Scientist: Which surface does this antibody Fv cover on its target, a Streptomyces phosphopantetheine-binding protein?

The target sequence is: MTFDELKNLLVSLGLDPAEITPESTREEAGLDSLLLTELALVLRKERGIPVPEEELYAAPTVAAIEGLVARYAAVA

The starting design is: VH: EVQLVQSGAEVKKPGSSVKVSCKASGGTFRITSFSWVRQAPGQGLEWMGVIYTISGGTNYAQKFQGRVTITADESTSTAYMELSSLRSEDTAVYYCARPWDSDDSFLALAYWGQGTLVTVSS VL: NFMLTQPHSVSESPGKTVTISCTRSSGNIDFTSVQWYQQRPGSAPTTVIYDNDKRPSGVPDRFSGSIDSSSNSASLTISGLKTEDEADYYCQSFDTSTSSKVFGGGTKLTVL

The predicted pose of the binder on its target:
């Protein structure tokens, strides 16, 4: 999953595309814990990418989230 | 079926270190995590930390930060927990645990090892 | 940073129903799932409820889990109590601020 694909997914969850850059913190992008839980569910259920919620909560930036998604996607 | 078999009981002196192993068989070692949970005699369960085998990421409970190291070796299907600077209050049974292989939550600890008694005494 | 509070012990007669509570001290119980573990003396824990109310294969349907948002608590209910249900029971949730699993203090169930 590329950064642009992740960005589109985040926008579909209700985030503002103007706030989503690789350097954005979770707070700057508007990613709270409920949205990260929803992201984990969508990744697992719709994309077959089983990223643990725990690691998403610990990721400091959108780039770190994209890195996690890429690692789990490569194994899925 | 997933099975987790841990190393045998250990007796340690204060100030030393212990390294407990957890060998996994069955299931998927690569797409999982391993948590370590301890239980002092007559006490409840205490989460120590986790390793995520795909990312190599670790997270430790604040109480153990700086004393615990959790590692995994895919070639032997084994997870390890090392606890340093041992004290008498570290006397406990140490469990490894992991989630199901299914699409279900990684938040549940579905499979547990048999436990390893570590006794810290002078 | 929250605690899960369980009663220290509960007891009830065979055939009856018992409910074990698990109260979260801060933040909402609804934000992450709650698991329940059974531990018999001398044995490792086993999962009896995951994701608030789901039973693993092999767990009898007399075990059920529920969430009560108004009291910020989870409950494990065991109906038709059997003597083999005598064990310690732990709830577990997740602290999103520390990315850590949190266990309740445990409840000893006695079946008399």
């Amino acid at each position: 999953m590329t950064f642009d694909e992740l960005k589109n997914l985040l926008v579909s969850l209700g985030l503002d595309p103007a706030e989503i850059t690789p350097e954005s913190t979770r707070e700057e992008a508007g990613l709270d814990s409920l949205l990260l839980t929803e992201l984990a569910l969508v990744l697992r259920k719709e994309r077959g990418i089983p990223v643990p919620e725990e690691e998403l909560y610990a990721a400091p930036t959108v780039a770190a989230i994209e890195g996690l998604v890429a690692r789990y996607a490569a194994v899925a | 079926e997933v099975q987790l078999v841990q190393s045998g009981a250990e007796v340690k002196k204060p100030g030393s270190s212990v390294k407990v192993s957890c060998k996994a068989s069955g299931g998927t070692f690569r797409i999982t995590s391993f948590s370590w949970v301890r239980q002092a005699p007559g006490q409840g369960l205490e989460w120590m930390g986790v390793i995520y085998t795909i990312s190599g990421g670790t997270n430790y409970a604040q109480k153990f930060q700086g004393r615990v190291t959790i590692t995994a070796d895919e070639s032997t299907s084994t997870a390890y927990m090392e606890l340093s600077s041992l004290r008498s209050e570290d006397t406990a049974v140490y469990y490894c645990a992991r989630p199901w292989d299914s699409d279900d939550s990684f938040l549940a600890l579905a499979y547990w090892g048999q436990g390893t008694l570590v006794t810290v005494s002078s | 940073n929250f605690m899960l509070t369980q009663p220290h012990s509960v007891s009830e007669s065979p055939g009856k129903t018992v409910t074990i509570s698990c109260t979260r001290s801060s933040g909402n119980i609804d934000f992450t799932s709650v698991q329940w573990y059974q531990q018999r003396p001398g044995s490792a824990p086993t999962t009896v409820i995951y994701d608030n109310d789901k039973r693993p294969s092999g767990v009898p349907d007399r075990f059920s889990g529920s969430i009560d948002s108004s009291s910020n608590s989870a409950s494990l209910t065991i109906s038709g109590l059997k003597t083999e249900d005598e064990a310690d029971y732990y709830c577990q949730s997740f602290d999103t601020s520390t990315s850590s699993k949190v266990f309740g203090g445990g409840t000893k169930l006695t079946v008399l």

Colleague: It covers a mostly helical patch around target E54, E55 and Y57, extending to S33, R44, Y72 and V75. The structures and outcomes here are all computational estimates, and none has been measured. Antibody residues carry HC or LC for heavy or light chain, and unprefixed residues belong to the target. Numbering is sequential along each chain.

Scientist: With the start as our working design, what does HC L107K do?

Colleague: The leucine, in CDR-H3, rests against target E54. Predicted binding is essentially unchanged, so the leucine stays. Lysine only grazes E53 and E54 and forms no salt bridge, which may be why its charge adds nothing.

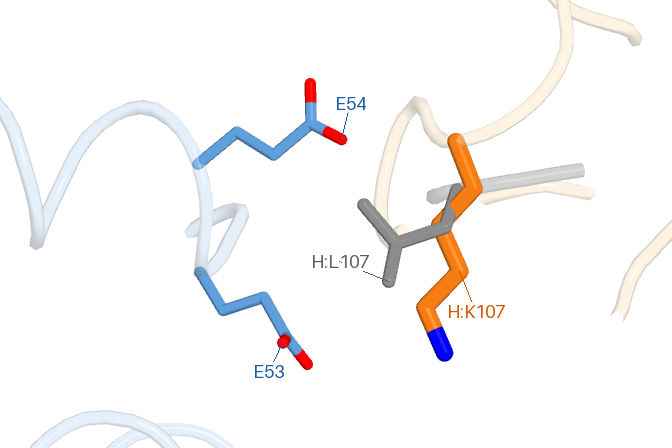
HC L107K beside target E53 and E54, with the old side chain gray, the new one orange and target residues blue. Here and below, any dashes link polar atoms that lie close in one sampled model; a bond that most other predictions lack is treated as absent in the text.

Scientist: What about HC D103W, in the same loop?

Colleague: The aspartate lies against target R44. This candidate ranks about the same and is set aside. Tryptophan touches R44 and P50 and makes a backbone hydrogen bond to R44, but the added contact brings no clear benefit.

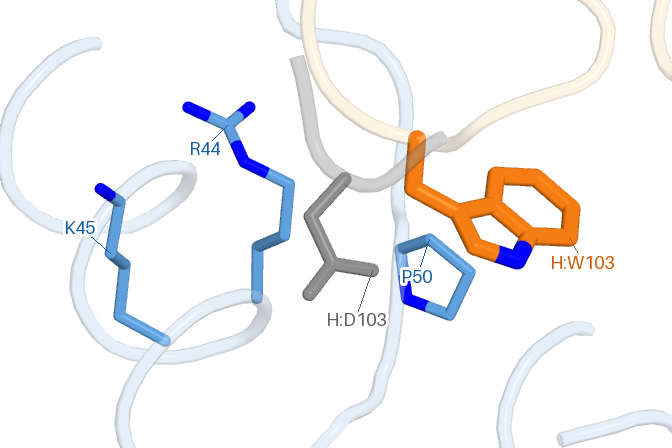
HC D103W with target R44, K45 and P50.

Scientist: And LC S99R?

Colleague: This CDR-L3 serine hydrogen-bonds to the backbone of target E54. Computed binding goes down, so serine is kept. Arginine lies against A58 and the pose shifts: CDR-H3 gains polar contacts, but HC S55 loses its hydrogen bonds to E55 and R71. The long side chain may not fit the original arrangement.

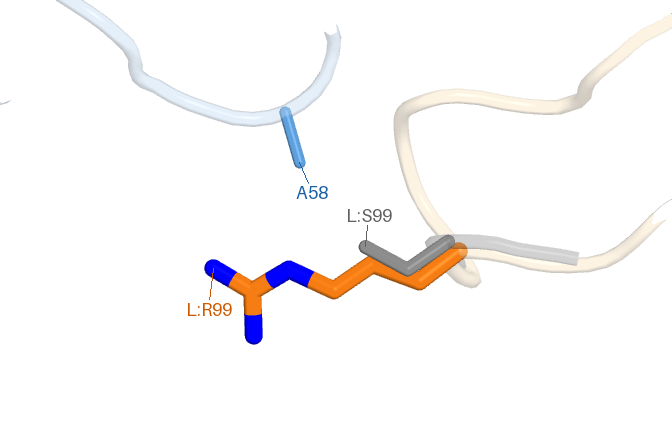
LC S99R near target A58, with the old binder laid onto the new pose.

Scientist: How does HC I54W fare?

Colleague: The isoleucine, in CDR-H2, sits on target Y72 and V75. The ranking hardly moves, and the substitution is not adopted. In a shifted pose, tryptophan touches P50, P52 and Y72 and hydrogen-bonds to the P50 backbone. HC S55 again loses its hydrogen bonds, so gains and losses may cancel.

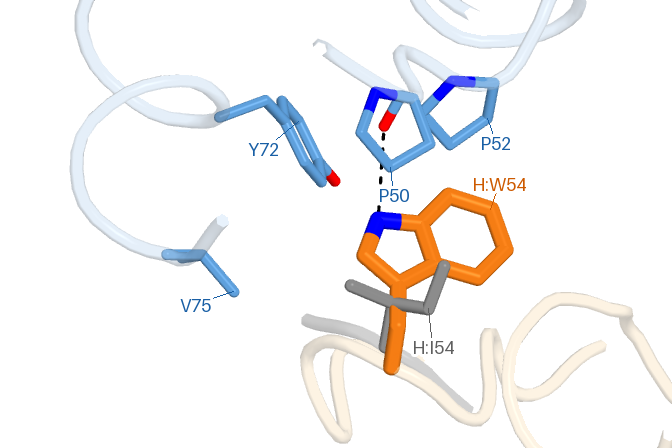
HC I54W with target P50, P52, Y72 and V75, the old binder overlaid on the new pose.

Scientist: What happens with HC Y52F, also in CDR-H2?

Colleague: The tyrosine contacts target E54 and E55. Predicted binding is improved, and this becomes the working design. Phenylalanine keeps those contacts and adds P52, while HC F106 reaches R44. Dropping the hydroxyl perhaps lets the ring settle more closely in this setting.

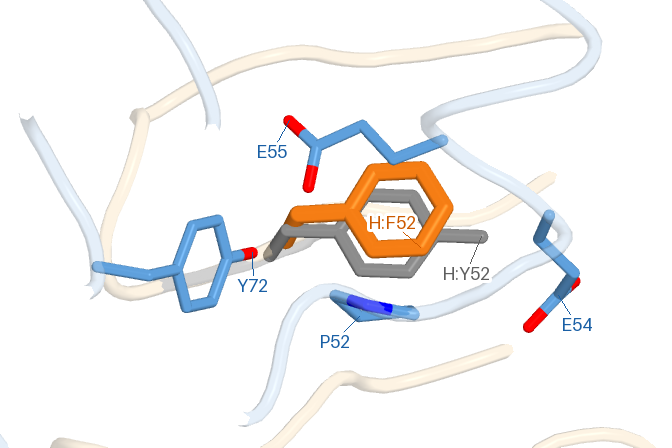
HC Y52F among target P52, E54, E55 and Y72.

Scientist: And HC S102Y?

Colleague: This CDR-H3 serine has no consistent contact with the target. Computed binding stays about level, so serine remains. Tyrosine finds no steady partner either, and neighboring HC D103 loses touch with R44.

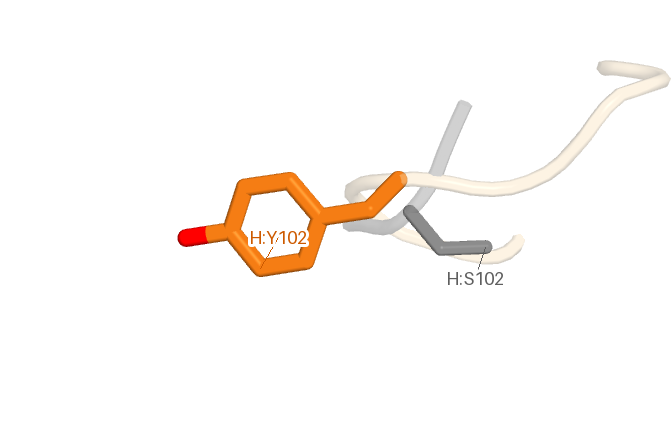
HC S102Y, with no target residue near enough to draw.

Scientist: What does HC V50R do?

Colleague: The valine, in CDR-H2, only brushes target E54. The modelled interaction gets much weaker, and valine is retained. Arginine does form a salt bridge with E54, but HC D103 loses R44 and LC F31 loses L34. Fitting a large charged group here probably costs more than the bridge returns.

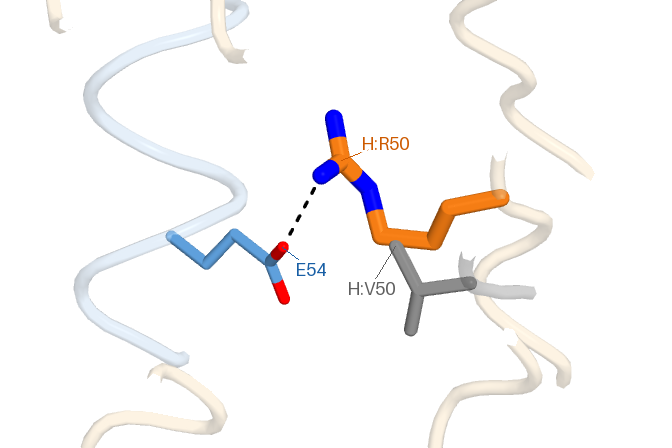
HC V50R beside target E54.

Scientist: What about HC I54L, LC T32Y and LC T96I together?

Colleague: HC I54 now touches target R71, Y72 and V75. LC T32, in CDR-L1, has no steady contact, and LC T96, in CDR-L3, meets S33 and Y57. The candidate ranks better and becomes the working design.

HC L54 keeps Y72 and V75 and makes a backbone hydrogen bond to R71. LC Y32 reaches S33, while LC I96 keeps Y57 and makes a backbone hydrogen bond to R26. CDR-H3 also trades contacts, with HC D104 gaining a salt bridge to R44. The new polar links may help, but no single substitution can be credited.

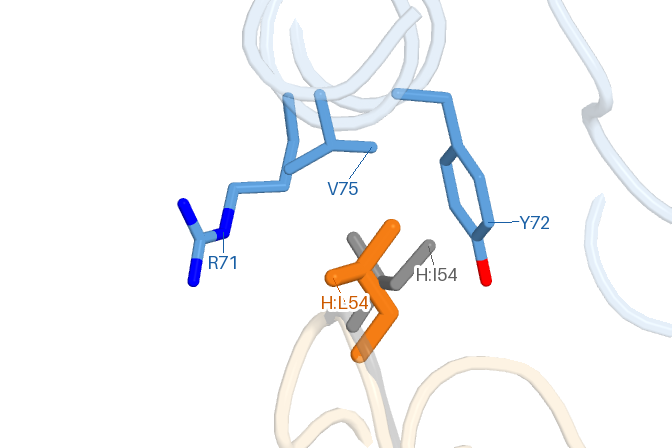
HC I54L with target R71, Y72 and V75.

Scientist: How does LC S99N compare?

Colleague: In the working design, this serine sits against target A58. Predicted binding is reduced, so it stays serine. Asparagine still touches A58, but LC F94 loses contact with E54. Taken with the arginine result, this suggests that space here is limited.

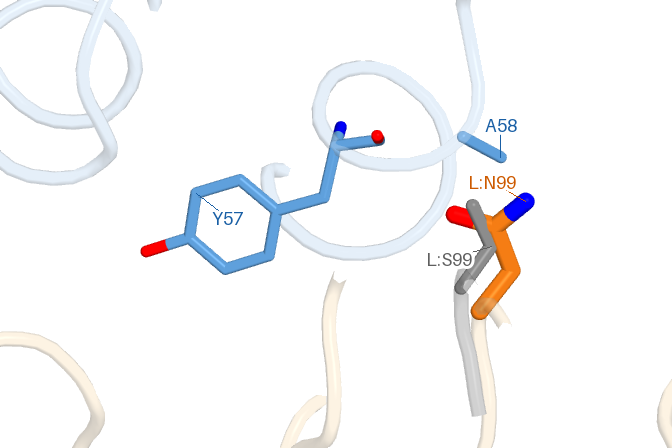
LC S99N near target Y57 and A58.

Scientist: And the combination of HC R30K, HC S105F and LC F94W?

Colleague: HC R30, in CDR-H1, touches target V75. HC S105, in CDR-H3, lies against E53 and makes backbone-to-backbone hydrogen bonds with E53 and E54. LC F94, in CDR-L3, contacts E54 and Y57. Computed binding goes down sharply, and none is kept.

The pose shifts. HC K30 has no steady contact, HC F105 trades the backbone bonds for contact with R44, and LC W94 adds A58. The HC D104 salt bridge disappears too. Lost backbone pairing is a plausible cause, though the substitutions cannot be separated.

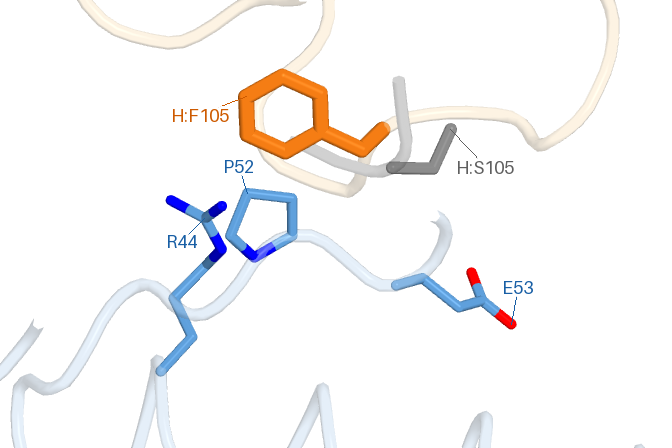
HC S105F with target R44, P52 and E53.

Scientist: What comes of HC D104P?

Colleague: This CDR-H3 aspartate lies against target R44 and forms that salt bridge. The modelled interaction gets stronger, so proline enters the working design. It still touches R44, without the charge pairing. The contacts don't explain the gain, but proline restricts the backbone and may steady a useful loop shape.

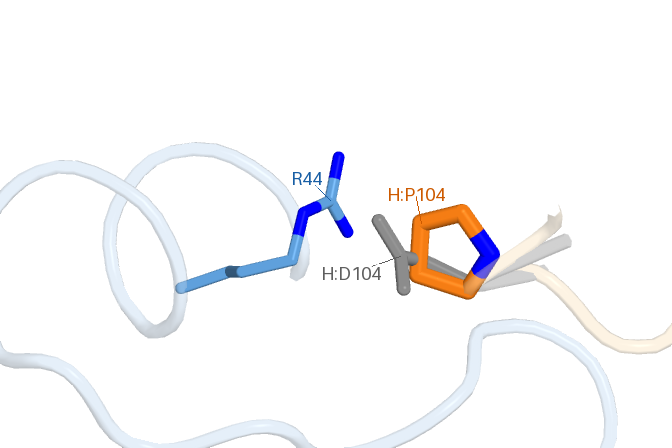
HC D104P beside target R44.

Scientist: What does HC S102Y do in this background?

Colleague: The serine still has no steady target partner. Predicted binding is again about unchanged, and the working design stands. LC F31 gains contact with L34, but the tyrosine itself seems to lie outside the interface.

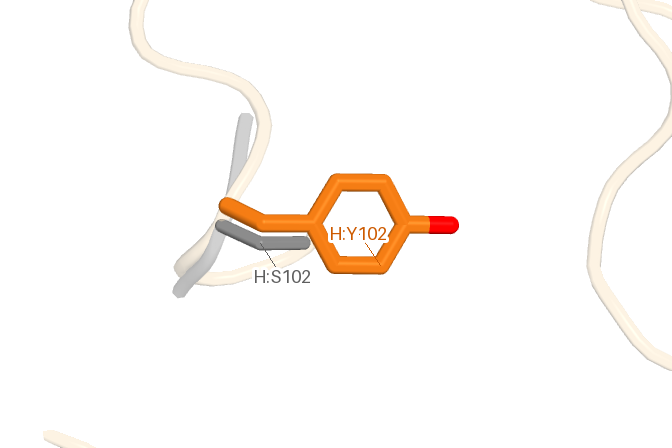
HC S102Y, with no target residue within drawing range.

Scientist: How about HC N59H, HC P104V and LC Y32H?

Colleague: HC N59, in CDR-H2, grazes target A58, HC P104 touches R44, and LC Y32 meets S33 and Y57. This candidate ranks far worse and is dropped. HC H59 contacts A58 and LC H32 hydrogen-bonds to S33 while losing Y57. HC V104 leaves R44, and HC S105 loses its backbone bonds to E53 and E54. A loosened CDR-H3 would fit, although any of the three could contribute.

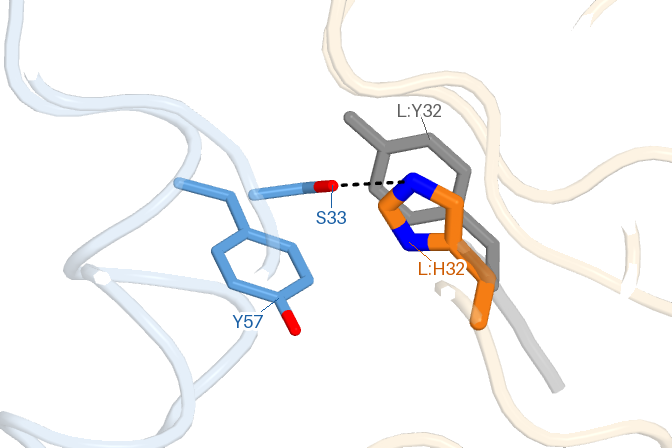
LC Y32H with target S33 and Y57.

Scientist: And HC F52Y, LC F31R and LC Y32T?

Colleague: HC F52 rests on target E54 and E55. In CDR-L1, LC F31 only skims S33 and Y57, while LC Y32 lies against both. Computed binding goes up, and all three are carried forward.

HC Y52 keeps the ring contacts and now hydrogen-bonds to E54, LC R31 makes a backbone hydrogen bond to S33, and LC T32 touches Y57. The starting tyrosine lacked that bond to E54, so its hydroxyl may be useful only when it has a partner. Its share of this gain is unknown.

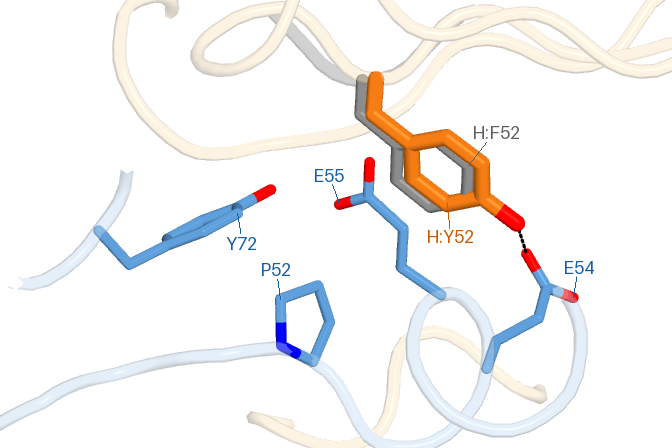
HC F52Y among target P52, E54, E55 and Y72.

Scientist: What follows from HC I31W, HC L54I and LC T32Y?

Colleague: HC I31, in CDR-H1, lightly brushes target P50, Y72 and V75. HC L54 sits on Y72 and V75, and LC T32 on Y57. Predicted binding is reduced, so the working design holds. HC W31 makes fuller contact with the same neighbors, HC I54 keeps the leucine's partners, and LC Y32 adds S33. However, LC I96 loses its hydrogen bond to R26, which may outweigh the extra packing.

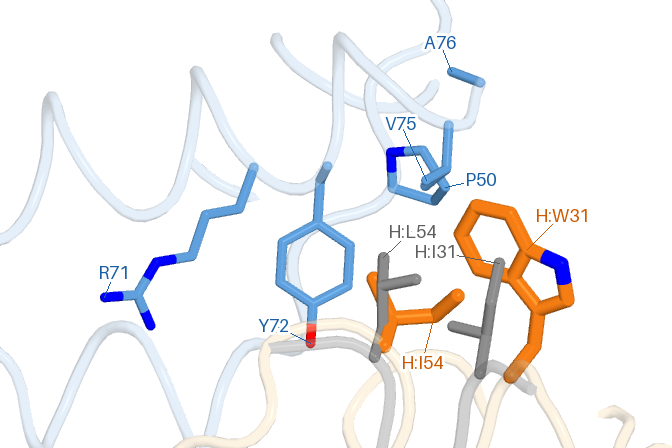
HC L54I and HC I31W with target P50, R71, Y72 and V75.

Scientist: What about HC S102Y with HC L107F and LC I96V?

Colleague: HC S102 has no regular contact, and HC L107 touches target E53, E54 and Y57. LC I96 meets S33 and Y57, besides its backbone bond to R26. The modelled interaction gets weaker, and the set is left out. HC Y102 remains unengaged, HC F107 loses Y57, and LC V96 keeps only Y57. Since HC S102Y alone changes little, the other two are the likelier causes.

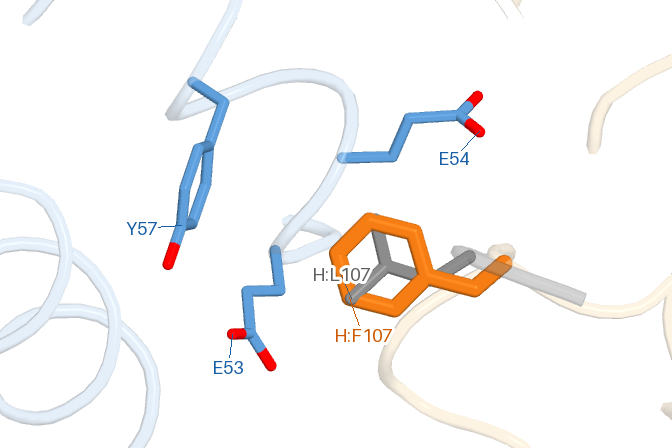
HC L107F with target E53, E54 and Y57.

Scientist: And HC L107G?

Colleague: The leucine spans target E53, E54 and Y57. Computed binding goes down steeply, so leucine stays. Glycine scarcely reaches E54, HC Y52 loses its hold on E54, and LC I96 loses its bond to R26. With lysine tolerated earlier, this position seems to need a side chain long enough to fill the space.

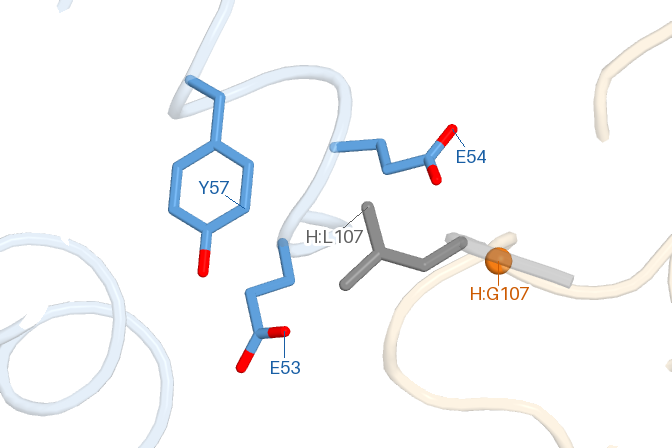
HC L107G with target E53, E54 and Y57.

Scientist: Which design ranks best overall?

Colleague: The one produced by HC F52Y, LC F31R and LC Y32T. It ranks far better than the start, and its interface is predicted with confidence. Its net substitutions are HC I54L, HC D104P, LC F31R and LC T96I.

Its sequence is: VH: EVQLVQSGAEVKKPGSSVKVSCKASGGTFRITSFSWVRQAPGQGLEWMGVIYTLSGGTNYAQKFQGRVTITADESTSTAYMELSSLRSEDTAVYYCARPWDSDPSFLALAYWGQGTLVTVSS VL: NFMLTQPHSVSESPGKTVTISCTRSSGNIDRTSVQWYQQRPGSAPTTVIYDNDKRPSGVPDRFSGSIDSSSNSASLTISGLKTEDEADYYCQSFDISTSSKVFGGGTKLTVL

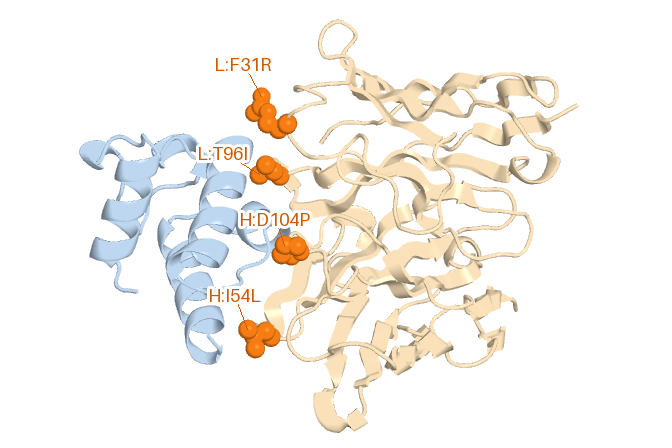
The final complex, with the target pale blue, the binder pale orange and side chains that differ from the start as orange spheres.

Scientist: So what does this target want from a binder?

Colleague: The predictions favor surrounding target E54 and Y57 with aromatic rings at HC 52 and LC 94 and aliphatic side chains such as HC L107 and LC I96, while LC K101 pairs with the charge of E54. On one flank, HC L54 covers Y72 and V75, and HC S55 hydrogen-bonds to E55 and R71. On the other, LC R31 and LC I96 make backbone hydrogen bonds to S33 and R26. In CDR-H3, they favor proline at HC 104 against R44, HC S105 paired with the target backbone, and HC F106 on P52. The choices at HC 54, LC 31 and LC 96 are supported only in combination.

They disfavor enlarging LC S99, placing arginine at HC 50, or removing the side chain at HC 107. An added salt bridge or a larger ring does not reliably improve predicted binding, especially when existing contacts are lost in exchange.